Reshaping a minibinder against a PepSY-like protein from Elizabethkingia

The binder covers a face of beta strands and the neighbouring loops on an Elizabethkingia beta-lactamase-inhibitor-like, PepSY-like domain-containing protein. This surface mixes aromatic and aliphatic side chains with charged groups and exposed backbone. All structures and binding outcomes described here are computed, not measured.

The target sequence is: MKKMFYLASLLIGGAAFAQITTNEINGIKVNMPLTELNAKFKQDIKPKVVENFTDEPENFTPVTINGTKYNLIFVKDFYSPEKILVYSVATTDPKSKGKNPIGIGSTLAELKKAYAKESTDTTGNTFTVYQKDKGERILIFKLKNNKVTRIFASVFAAG

The 64-residue starting binder is: MLKIEIDKKNKRMKIKSEKGIIFIGAVKDAVIFSADIEDKFEVRIAKTKEEREKVFEELLKKLL

Modelled complex:
Amino acid sequence: MKKMFYLASLLIGGAAFAQITTNEINGIKVNMPLTELNAKFKQDIKPKVVENFTDEPENFTPVTINGTKYNLIFVKDFYSPEKILVYSVATTDPKSKGKNPIGIGSTLAELKKAYAKESTDTTGNTFTVYQKDKGERILIFKLKNNKVTRIFASVFAAG
Amino acid sequence: MLKIEIDKKNKRMKIKSEKGIIFIGAVKDAVIFSADIEDKFEVRIAKTKEEREKVFEELLKKLL
């Protein structure tokens, strides 16, 4: 009796540390209010707020959170424009992998295995994971020489 | 070669080619275009019919 309960407990414990998803990178959440982000990570971020943009450095607010470098893009909330939200969070910092199953340096084969049950796409050097059912979020991996060099999670379609 | 998928439940459209992808979604009185084409990700917010048509044409040309 007791040994069977231990074995069942061990089988449940896999993949518990996945914090690179369509919704977040390491607790920095897509659509997160700026005030919540600052409070959560004890930051005083005063961002560049954009409306139309490309994924280029002129639109980034760079931050270092828990020793890891991220590039954030901030927008006004469409429904409550006095609120500022995280539109996307991106990183090229290998430390962002942490305990996650994949991250910077992962191969395409590893990405395909890790996200095998998700809605995904591979086009050129881009591997994309789509938020299932809601479709409001996207997770994008950019590869160079079959290694992930950049990861970003973003709002991708309104919902 | 274009592949078009429509998600009526979530009011979204996806247009894909070998060069990339365009996602189109409605929010309140606006349409948001999110595109990842030839390693360039961009976001365009269109609040008028004229803006929607212009942005759609511009992005579709890049996708073709």

At the start, binder strand 5 pairs through its backbone with the target loop from Asn52 to Asp55, while strands 3 and 4 lie against the target's Phe156 and Ala158. Each variant changes binder residues and is compared with the reference, the best design so far, which is initially the starting binder.

The first variant changes phenylalanine 23 to valine, and predicted binding is unchanged. In strand 3, the smaller side chain still rests on the target's Phe156 and also meets Ala157, though binder Val27 and Phe41 lose touch with target Tyr79 and Ile140, respectively. An aromatic ring seems dispensable in this setting. The reference stays.

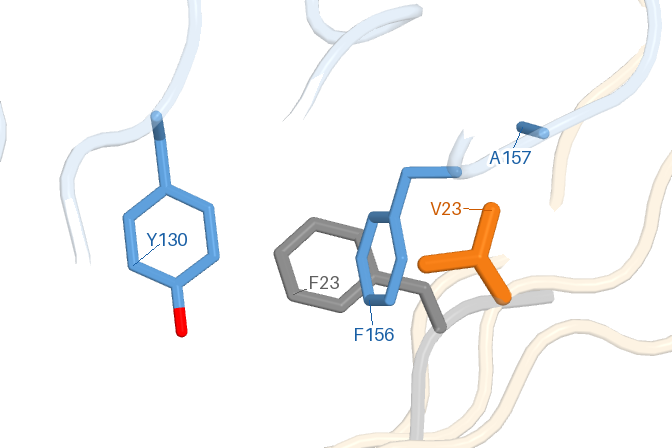
Phenylalanine 23 to valine, with the old side chain in gray, the new one in orange and target Tyr130, Phe156 and Ala157 in blue. Only one of the repeated predictions is pictured each time, with dashes for its possible hydrogen bonds; the description keeps to bonds found in a majority of the models.

Changing lysine 8 to glutamate and serine 34 to threonine also leaves predicted binding level. Loop residue 8 has no lasting contact with either charge. In strand 4, threonine keeps serine's hydroxyl group, its hydrogen bond to the backbone of target Phe156 and its packing against that residue. Neither change is kept.

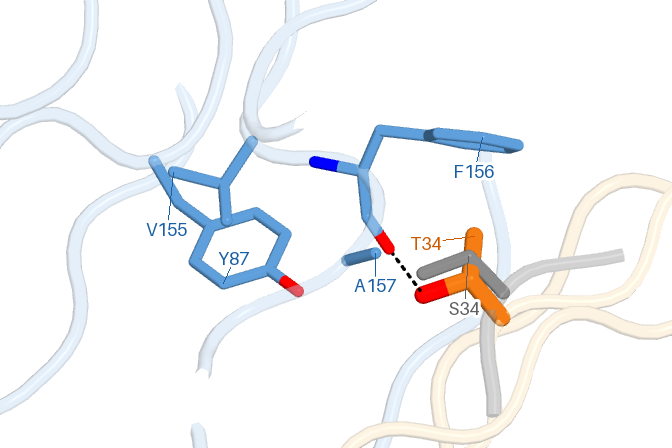
Serine 34 to threonine, beside target Tyr87, Val155, Phe156 and Ala157.

Lysine 19 to valine brings neither a predicted gain nor a loss. This loop lysine only grazes the target's Thr123, and valine finds no stable partner, so the position probably contributes little. The reference keeps its lysine.

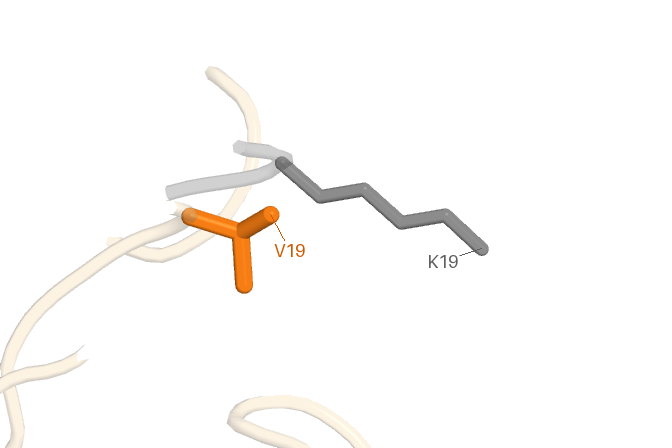
Lysine 19 to valine, with no target residue near enough to draw.

With serine 34 changed to tyrosine, predicted binding is reduced. The complex can no longer be modelled reliably, so the new contacts are unknown. Since serine and threonine both fit against target Phe156, the likely problem is size: tyrosine carries its hydroxyl at the far end of a bulky ring. Serine stays.

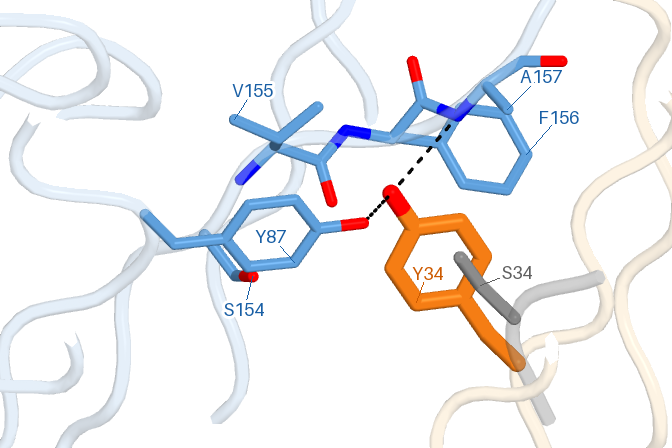
Serine 34 to tyrosine, near target Tyr87, Ser154, Val155, Phe156 and Ala157.

Aspartate 36 to tyrosine, together with phenylalanine 56 to leucine, gives a large predicted gain. In strand 4, the aspartate forms a salt bridge with target Lys142, whereas the tyrosine lies across Ile138, Ile140 and Phe156. Covering this hydrophobic patch plausibly repays the loss of a charge pair that competes with water. Residue 56, in the helix, has no persistent target contact before or after, making Tyr36 the likelier cause, although the pair is not separated. Binder Phe41 also gains contact with target Tyr87, while binder Lys16 gives up its salt bridge to Asp121. Both changes enter the reference.

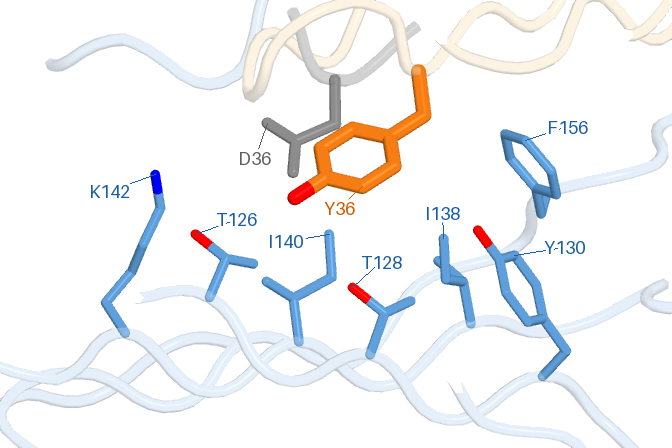
Aspartate 36 to tyrosine, among target residues including Ile138, Ile140, Lys142 and Phe156.

Phenylalanine 41 to tyrosine produces a predicted loss. This strand 5 residue pairs backbones with the target's Asp55 and sits against Tyr87, Phe152 and Phe156. Tyrosine adds hydrogen bonds to target Ser154 and the backbone of Val155 but loses the Tyr87 contact. The new bonds may not repay the cost of taking a hydroxyl out of water and fitting it among aromatic rings. Phenylalanine is retained.

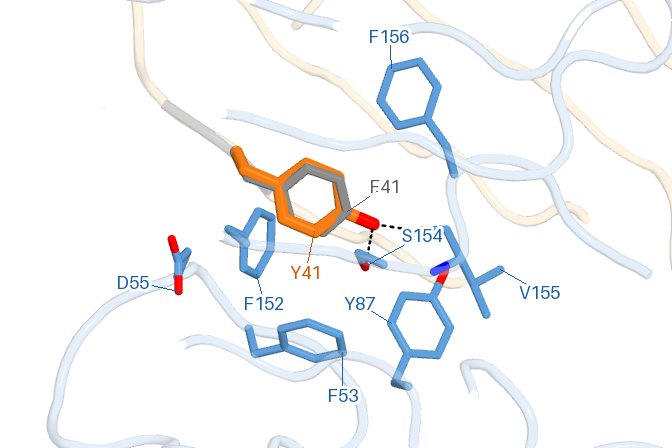
Phenylalanine 41 to tyrosine, with target residues including Tyr87, Phe152, Ser154 and Val155.

When isoleucine 45 becomes leucine, predicted binding is improved. Further along strand 5, both residues lean on target Glu51 and make a backbone hydrogen bond to Asn52. Leucine actually loses contact with target Phe78 in this model, as binder Phe41 does with Tyr87, so the contacts do not explain the gain. Leu45 joins the reference.

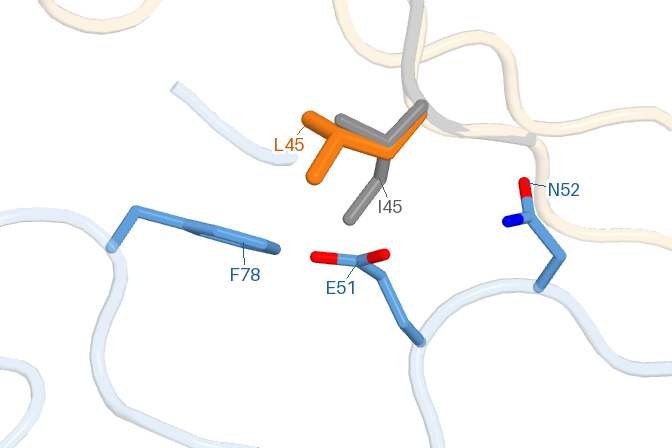
Isoleucine 45 to leucine, next to target Glu51, Asn52 and Phe78.

The next variant changes phenylalanine 23 to tyrosine and isoleucine 32 to leucine, and predicted binding is sharply reduced. In the reference, Phe23 meets the target's Gly135, Phe156 and Ala157, while Ile32, in strand 4, meets Phe78 and Ala158. The variant has no dependable bound arrangement. An added hydroxyl or a shifted branch could disturb this packing, but the blame cannot be assigned, and both changes are dropped.

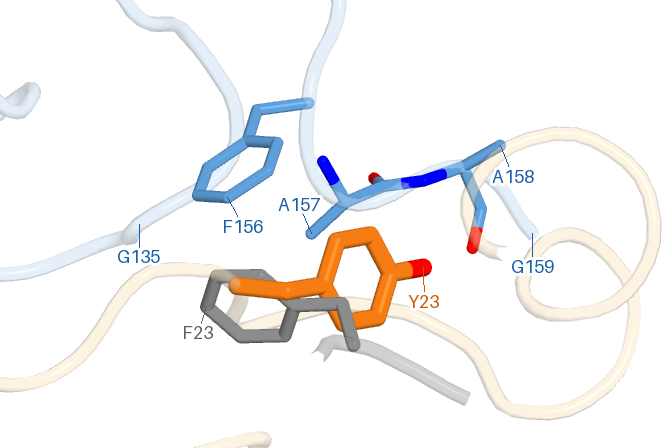
Phenylalanine 23 to tyrosine, overlaid on the earlier design's pose, near target Gly135, Phe156, Ala157, Ala158 and Gly159.

Phenylalanine 23 to valine returns, now with arginine 44 to serine, and the result is a large predicted loss. The placement of the binder becomes uncertain. Arg44, in strand 5, only brushes target Asn52, and Val23 is tolerated in the starting binder, so the old contacts offer no clear cause. The arginine may support the binder's own structure, or the ring at 23 may matter more in the present reference, which remains in place.

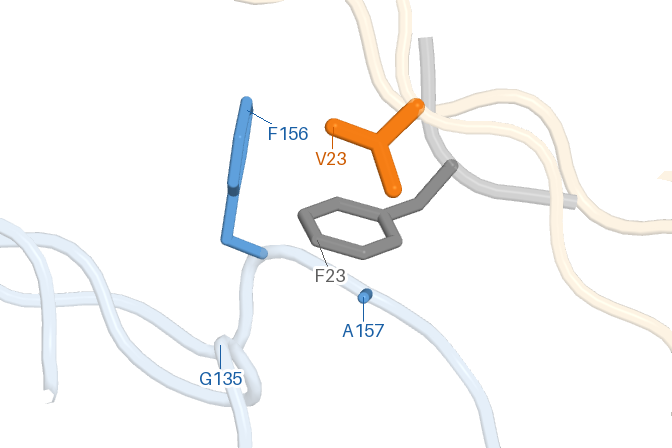
Phenylalanine 23 to valine, beside target Gly135, Phe156 and Ala157.

Changing glycine 25 to glutamine yields a predicted gain. Glycine, in strand 3, scarcely reaches the target's Ala158, whereas glutamine packs against it. Binder Phe41 also regains target Tyr87 while losing Ser154. The new side chain probably fills a gap, and it may stiffen the strand, since glycine is a poor sheet former. This variant becomes the reference.

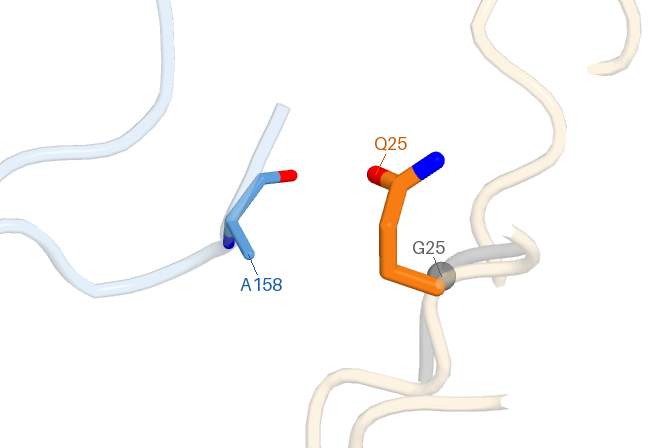
Glycine 25 to glutamine, next to target Ala158.

With isoleucine 21 changed to tyrosine, predicted binding is greatly reduced. The isoleucine, in strand 3, nestles against target Tyr130 and Phe156, and its replacement leaves no trustworthy model of the complex. A long ring with a polar tip may not fit where a compact hydrophobic group does. Ile21 stays.

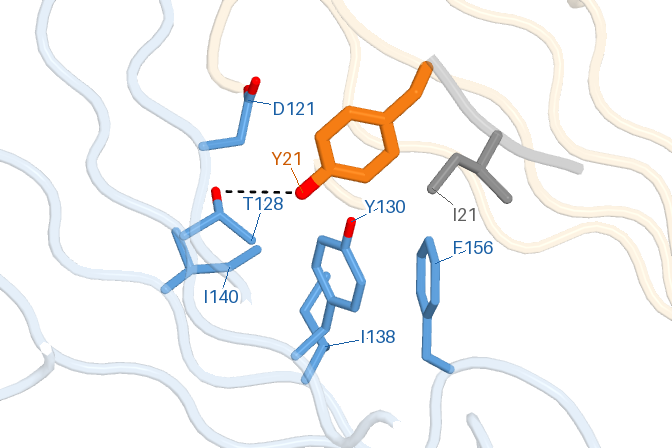
Isoleucine 21 to tyrosine, among target residues including Tyr130, Ile138, Ile140 and Phe156.

Phenylalanine 41 to glutamate, combined with leucine 45 to valine, causes a large predicted loss. No convincing binding mode emerges. Glutamate would put a negative charge among the target's aromatic rings and beside Asp55, while valine shortens a side chain that in the current reference reaches Glu51 and Phe78. The charge is the stronger suspect, but neither change is tested alone. Both are discarded.

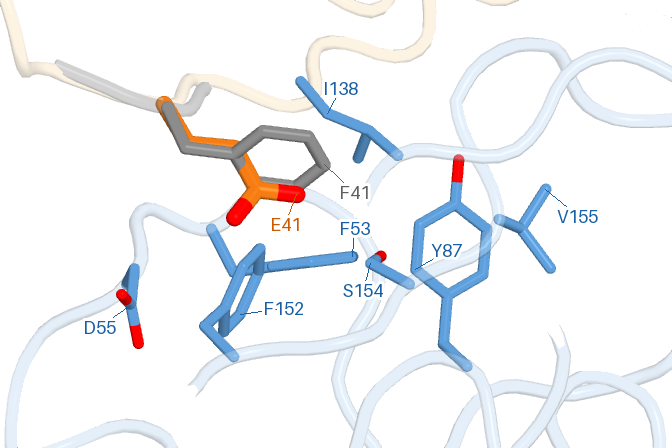
Phenylalanine 41 to glutamate, overlaid on the earlier design's pose, with target residues including Asp55, Tyr87 and Phe152.

Predicted binding drops steeply when glutamate 42 becomes proline. Glutamate rests on target Thr54, while proline makes only glancing contact with Phe53 and Thr54. Proline lacks an amide hydrogen and restricts the backbone, so it probably distorts strand 5 between residues that pair with the target. Binder Tyr36 also slips off target Ile138 and Phe156, and a new salt bridge from binder Lys40 to target Glu56 does not compensate. Glu42 is kept.

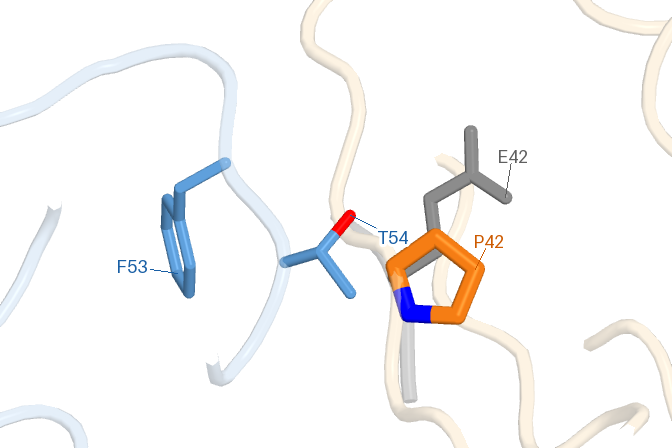
Glutamate 42 to proline, beside target Phe53 and Thr54.

Alanine 35 to tryptophan with tyrosine 36 to leucine leads to a large predicted loss. Tryptophan, like alanine, hardly meets the target's Phe156. Leucine keeps Ile140 but no longer covers Ile138 or Phe156. This fits the idea that the patch needs a broad ring, although the bulky tryptophan could also be responsible. The reference stands.

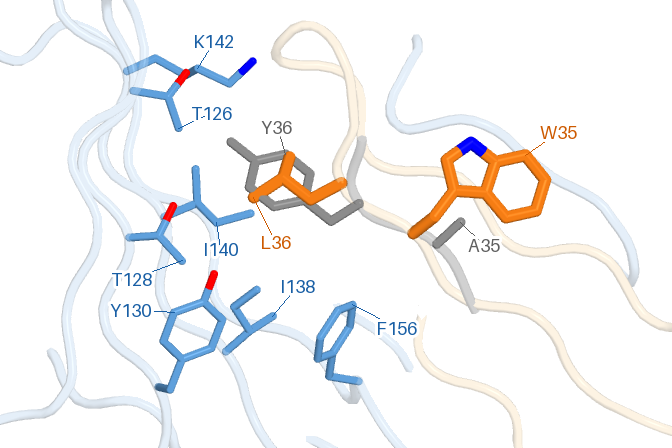
Tyrosine 36 to leucine and alanine 35 to tryptophan, with target residues including Ile138, Ile140 and Phe156.

For valine 43 to tryptophan, predicted binding is essentially unchanged. This strand 5 residue keeps its backbone pairing with target Phe53 and its packing on Phe53 and Tyr87. Tryptophan also reaches Asn52, Val75 and Val155 and hydrogen bonds to the backbone of Ala157. However, binder Arg12 loses its hold on target Ala157 and Ala158 amid other shifts, so gains and losses may cancel. Valine stays.

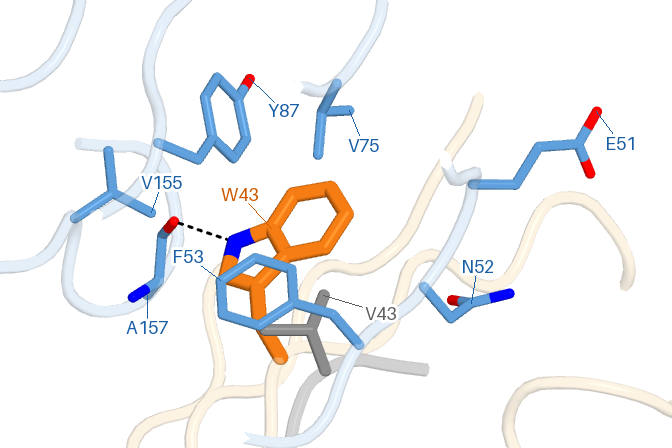
Valine 43 to tryptophan, among target residues including Phe53, Val75, Tyr87, Val155 and Ala157.

Alanine 35 to isoleucine makes no real difference to predicted binding. Both side chains merely skim target Phe156, probably because neighbours in a strand point opposite ways and residues 34 and 36 face the target. The change is not carried forward.

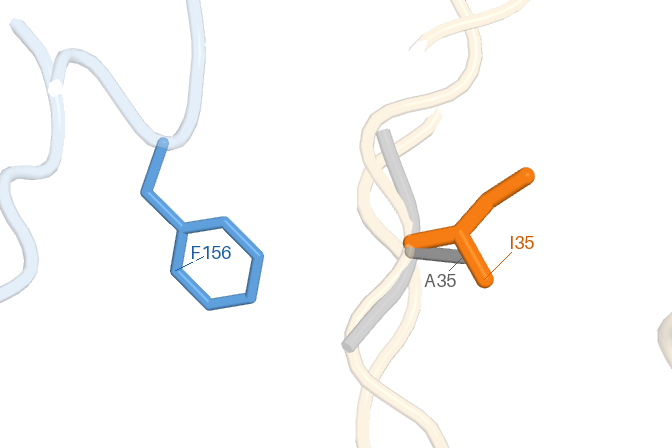
Alanine 35 to isoleucine, near target Phe156.

The best design overall carries Gln25, Tyr36, Leu45 and Leu56. Its predicted binding is greatly improved over the start, and its interface is modelled with confidence.

The final sequence is: MLKIEIDKKNKRMKIKSEKGIIFIQAVKDAVIFSAYIEDKFEVRLAKTKEEREKVLEELLKKLL

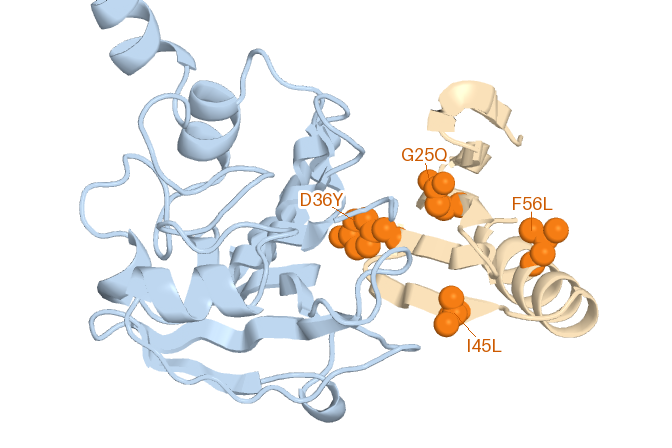
The final complex, with the target in pale blue, the binder in pale orange and the side chains that differ from the start as orange spheres.

For this target, the predictions favor hydrophobic cover around its Phe156. On the binder, that means a broad ring such as tyrosine at 36 over target Ile138 and Ile140, phenylalanine at 41 against Tyr87 and Phe152, and a compact isoleucine at 21 against Tyr130. Binder position 34 suits serine or threonine, and position 25 does better with glutamine than glycine beside target Ala158. Phe23 and Ile32 are safest left in place. Strand 5 should keep its backbone pairing with the target loop, with valine or tryptophan at 43 and leucine at 45. The predictions argue against tyrosine at 21 or 34, a polar group at 41 and proline at 42, and they show that extra contacts alone need not bring a gain.